# Design review: a minibinder against the lactose-specific EIIB domain of Staphylococcus aureus

The target was the type-3 EIIB domain of the lactose-specific EIICB component of the Staphylococcus aureus phosphotransferase system.

Target sequence: QTNVLVLCAGGGTSGLLANALNKAAEEYHVPVKAAAGGYGAHMDIMKEYQLIILAPQVASNYEDIKQDTDRLGIKLAKTQGAEYIKLTRDGQAALDFVQQQFEN

The binder was a helical miniprotein of 92 residues.

Starting sequence: SKEELKIFGELYDGLKNILNKTNELEKLKEMGLKLKKKAEKHPVAKEFAELIGFVSEKINDAAQLRDKFKEIAEITKIAMKEIEEAEEAASN

Predicted starting complex, target first:
Amino acid sequence: QTNVLVLCAGGGTSGLLANALNKAAEEYHVPVKAAAGGYGAHMDIMKEYQLIILAPQVASNYEDIKQDTDRLGIKLAKTQGAEYIKLTRDGQAALDFVQQQFEN
Amino acid sequence: SKEELKIFGELYDGLKNILNKTNELEKLKEMGLKLKKKAEKHPVAKEFAELIGFVSEKINDAAQLRDKFKEIAEITKIAMKEIEEAEEAASN
């Protein structure tokens, strides 16, 4: 099972993306489980995840987080503004985005 | 493009206007749905419009709905900056 953590700036859109992922994963029988969190609160639970997705508002923290995720073997992705909004509305696109992070 | 920047600028201004006008749930929902209808006419803003409509219909707490509108506005501004940067790069 692939555990995915979506981080946002605290407005809760990470919950929308996590829900879109979880619903699509159930519908398409894909072993993905997503959770939502705010930036900063993630430090205690990062080891539980294989992928962290950064919402656009926290994408500027990419380089800081990457030091930890590289050390822990966790994939890290950031999103552009329009891309992120689409992913919250399109669970299949969100699953495709997740899969792309694990492809060469 | 300048047209995309104008459309996202109007969307951003619309969200800020809602946030400046009211804290009441029913008015927030009403204004959010009006903004959705204006924005969905433009393909570039379609997903933003759909999200605004979705949160306006689903969220029944004024503070939570306001937080979603604030976050969508921030992301809209980021999308505008990304468009400006892409156009600047293409001009080189």

The site on the target comprised a glycine-rich loop and its flanks (C8 to T13, with L16 nearby), the loop bearing P56 and Q57, and the mostly helical stretch from Q80 to R89. In the starting design, binder helix 3 lay against target A82, I85, K86 and R89, while helix 4 ran from the glycine-rich loop past Q57 to Q80. All structures were generated by modelling, and the effects on binding were predicted from them, not measured.

## The R89 contact and the middle of helix 4

Round 1 combined F54Q and E74Q, and the variant was expected to be probably a weaker binder than the start, which remained the current lead. Binder F54 had rested against target R89, whereas glutamine only grazed it. Position 74 hardly reached target Q57 with either side chain. Binder K68 and E71 also lost their hydrogen bonds to the backbone of target G11, so any cost could not be traced to one substitution.

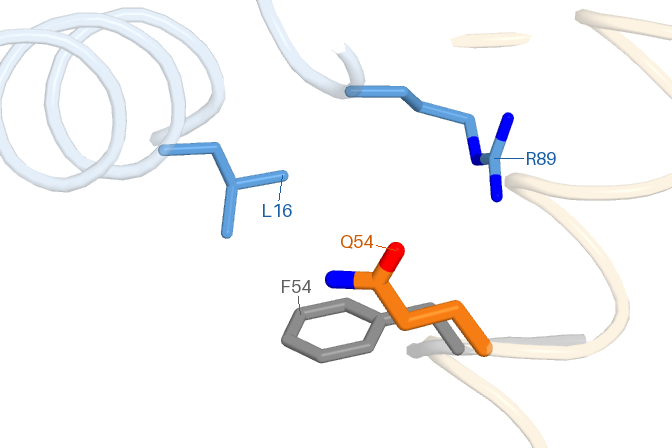
F54Q near target L16 and R89, with the old side chain in gray, the new one in orange and target residues in blue. In every panel, a dashed line is a polar contact in that particular model; the text counts only contacts that most of the models share.

Round 2 paired E74Q with A79H, giving a slightly stronger predicted binder that became the current lead. Both positions went from marginal contact to packing, Q74 against target Q57 and H79 against target A82. Binder E71 also reached target C8, and binder I75 reached target P56. A closer fit along helix 4 may explain the gain, though neither substitution was tested alone.

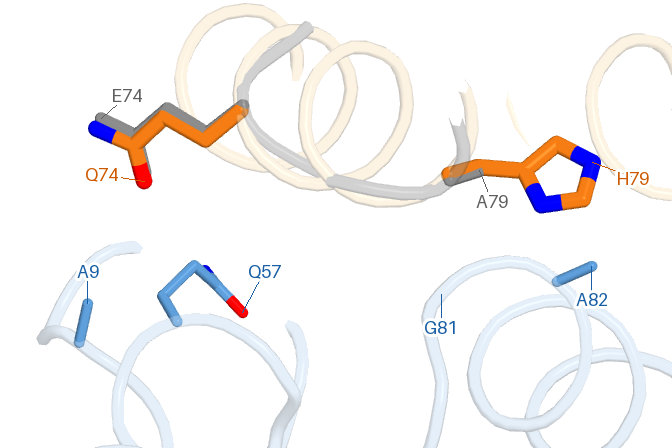
E74Q and A79H with target A9, Q57, G81 and A82.

In round 3, H79S left the expected binding about the same, and H79 was kept. Serine replaced the histidine's packing against target A82 with a hydrogen bond to that residue's backbone. The two kinds of contact appeared to be of similar value.

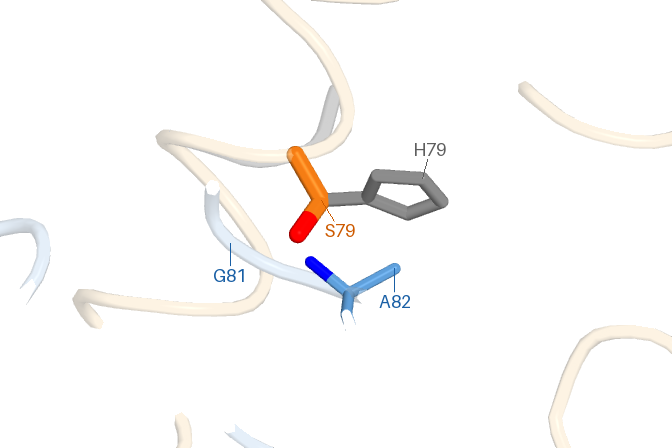
H79S beside target G81 and A82.

## The A82 and I85 patch and the neighboring loops

Round 4 tried F48M, which was expected to make a far weaker binder and was set aside. Binder F48 had covered target A82 and I85, but with methionine the binder could not be placed reliably. A flexible chain, although hydrophobic, may be a poor replacement for a broad, rigid ring on this patch.

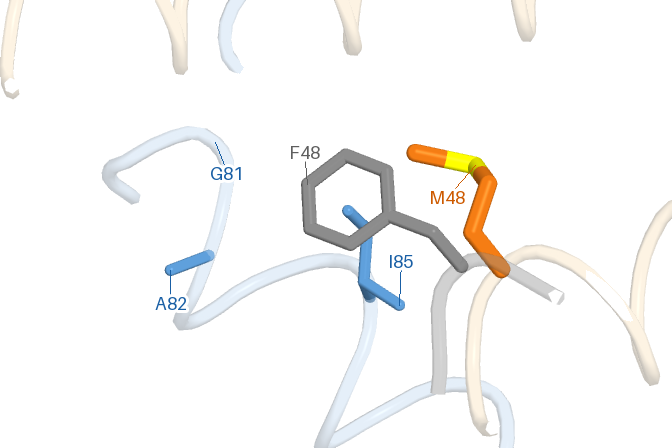
F48M with target G81, A82 and I85.

Round 5 introduced D67N and E71Y. A far weaker binder was predicted, and neither was retained. Binder E71 had hydrogen-bonded to the backbone of target A9, G11, G12 and T13, and to the side chains of T13 and Q57. A carboxylate suits such a spot, where backbone NH groups gather at the start of a helix. Tyrosine lay against target T13 and L16 and bonded to Q57 and Y84, but made none of the backbone bonds. That loss was the likeliest cause, although N67 also gave up the packing of D67 against target G11.

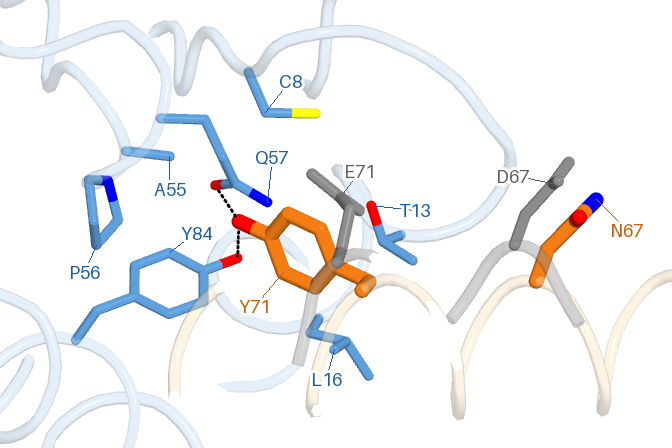
E71Y and D67N among target residues including T13, L16, Q57 and Y84.

F48V and I78H came together in round 6, and this variant too was expected to be far weaker and was dropped. In the current lead, F48 met target A82 and I85, and I78 met target P56 and Q57. The variant had no dependable binding arrangement. Shrinking one hydrophobic side chain and making the other polar could each have contributed.

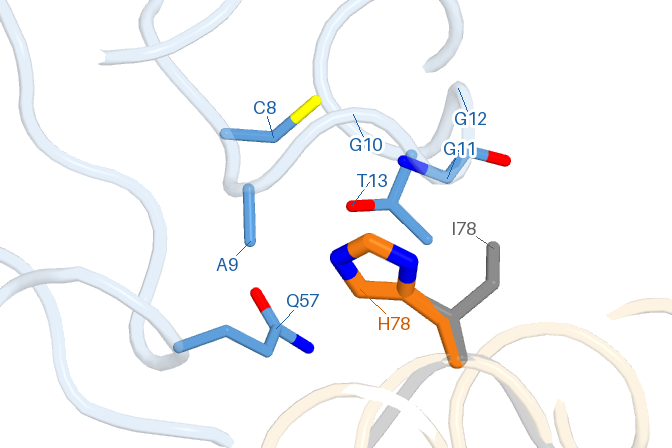
I78H, with the old binder laid onto the new pose, near target C8 to T13 and Q57.

## Along the target's Q80 to K86 stretch

With E47D in round 7, the design was expected to be a stronger binder, and it became the current lead. Both glutamate and aspartate sat against target K86, and no other contact changed, so the contacts did not explain the gain. The shorter acid may simply have less flexibility to lose on binding.

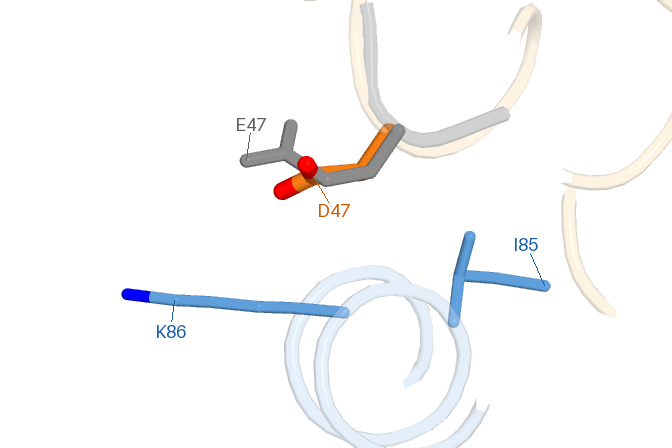
E47D beside target I85 and K86.

Round 8 combined the reversal D47E with H79D. Predicted binding was far weaker, and the current lead stood. The contacts of D47 with target K86 and H79 with target A82 gave way to an uncertain placement of the whole binder. Because the variant differed from the round 2 design only by H79D, that substitution was implicated. A negative charge may be costly beside A82, where alanine, histidine and serine had all been accommodated.

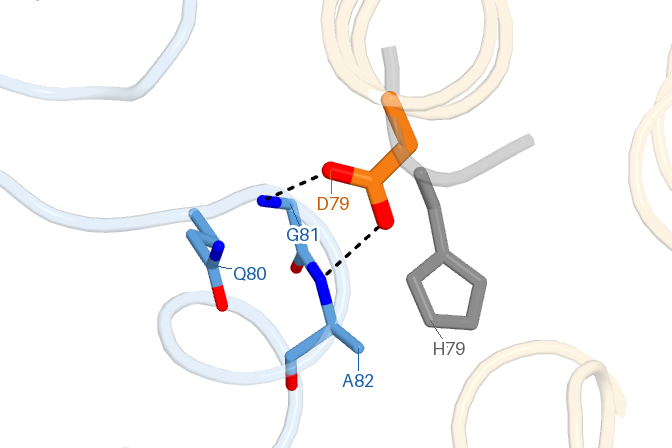
H79D with target Q80, G81 and A82.

Round 9 tested E82H, which yielded a far weaker expected binder and was not kept. Binder E82 had leaned on target Q80 and hydrogen-bonded to the backbone of G81, whereas histidine only brushed Q80. Elsewhere, binder F54 left target R89 and binder K68 lost its bond to target G11. A new salt bridge from binder E50 to R89 evidently did not compensate, suggesting that E82 helped anchor this end of helix 4.

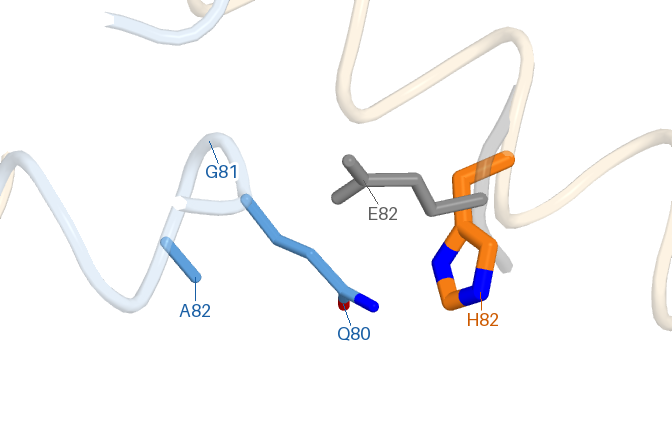
E82H near target Q80, G81 and A82.

I75S, in round 10, was also expected to bind far more weakly and was discarded. Binder I75 had occupied the center of the interface, among target P56, Q57, G81, Y84 and I85. With serine, no trustworthy complex emerged, plausibly because a small polar group could not fill this largely nonpolar hollow.

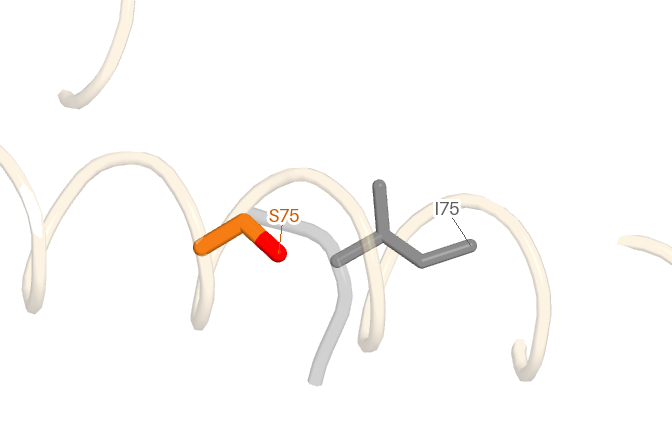
I75S, with the old binder laid onto the new pose and no target residue close enough to be drawn.

## The rim at G11, K86 and R89

Round 11 made D67Q, with essentially no change in expected binding, so D67 stayed. Either side chain packed against target G11, which suggested that the charge mattered little. Small shifts along helix 4, including loss of the contact between binder Q74 and target Q57, had no clear net effect.

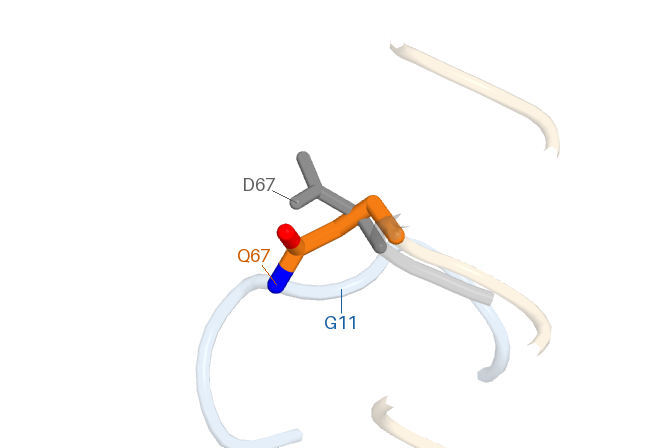
D67Q beside target G11.

In round 12, F54D was predicted to bind about as well as the current lead and was not adopted. The ring's packing against target R89 became a salt bridge, and binder E50 also paired with that arginine. Charge pairing apparently made up for the lost aromatic contact.

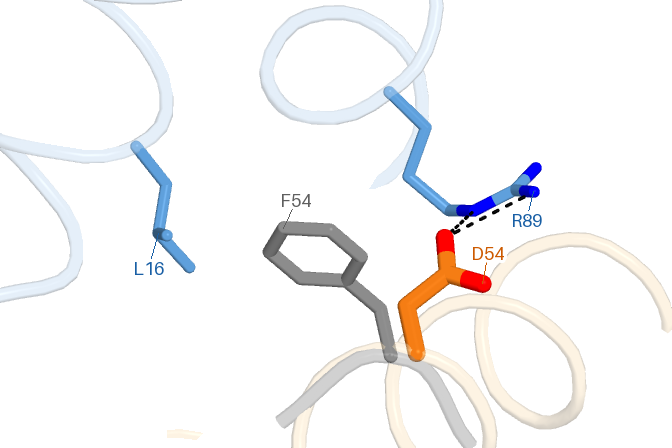
F54D with target L16 and R89.

Round 13 brought D47L, expected to be a far weaker binder, and the aspartate was retained. D47 had lain against target K86, while the leucine variant could not be positioned with confidence. Since both acids had supported a complex, a negative or at least polar side chain seemed to be preferred beside this lysine.

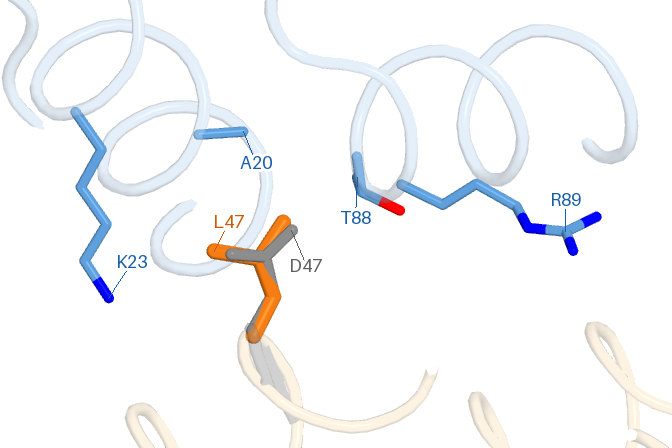
D47L, with the old binder laid onto the new pose, near target A20, K23, T88 and R89.

## The surfaces around L16 and I85

Round 14 substituted K68I. The result was expected to be a stronger binder and took over as the current lead. Binder K68 had touched target G11, G12 and L16 and hydrogen-bonded to the G11 backbone. Isoleucine kept only the packing against G12 and L16, while binder E71 shifted its packing from G11 to G12. A compact hydrophobic group probably suited L16 better than a charged one, enough to outweigh the lost bond.

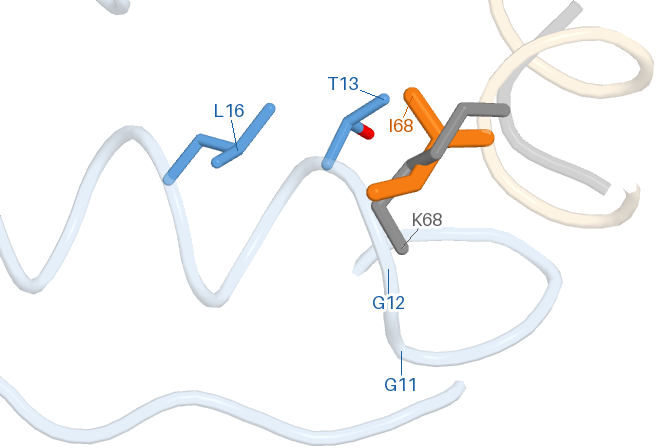
K68I with target G11, G12, T13 and L16.

Round 15 joined F48W with F54L, leaving predicted binding about level, and neither was carried forward. Tryptophan covered target A82 and I85 as phenylalanine had, and leucine stayed against target R89. Contacts shifted elsewhere, with binder E71 trading a hydrogen bond to target Q57 for one to the G11 backbone. The result fitted a preference for an aromatic ring at position 48, although the two substitutions could have offset each other.

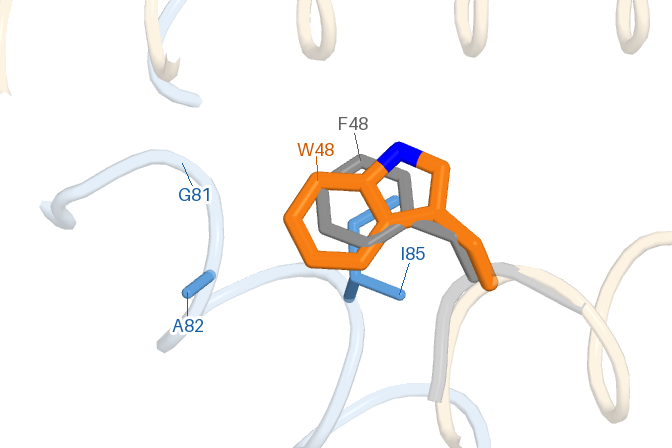
F48W with target G81, A82 and I85.

## The interface as a whole

The best design was that of round 14, carrying E47D, K68I, E74Q and A79H. It was expected to be a far stronger binder than the start, and its interface was modelled with confidence.

Final sequence: SKEELKIFGELYDGLKNILNKTNELEKLKEMGLKLKKKAEKHPVAKDFAELIGFVSEKINDAAQLRDIFKEIAQITKIHMKEIEEAEEAASN

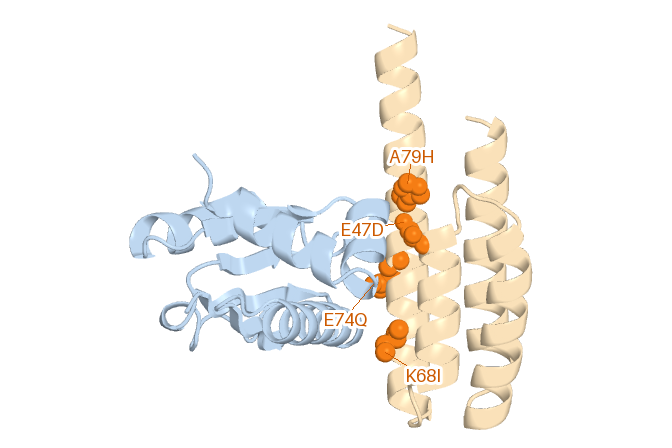
The final complex, with the target in pale blue, the binder in pale orange and the side chains that differ from the start as orange spheres.

The predictions favored a hydrophobic center with acidic anchors on either side. The center called for a bulky nonpolar residue at binder position 75 and an aromatic ring at 48 over target A82 and I85, with binder L51 and I78 packed alongside. The anchors were binder E71, bonded to the backbone of target G12 and T13, and binder E82, bonded to that of target G81. Aspartate was the best residue tried at 47, beside target K86, and isoleucine outranked lysine at 68, beside target L16.

Binder positions 54 and 67 appeared more tolerant, and 79 accepted histidine or serine. The predictions argued against serine at 75, methionine at 48, leucine at 47, aspartate at 79 and histidine at 82. They also disfavored tyrosine at 71, valine at 48 and histidine at 78, though each of these was seen only alongside another substitution.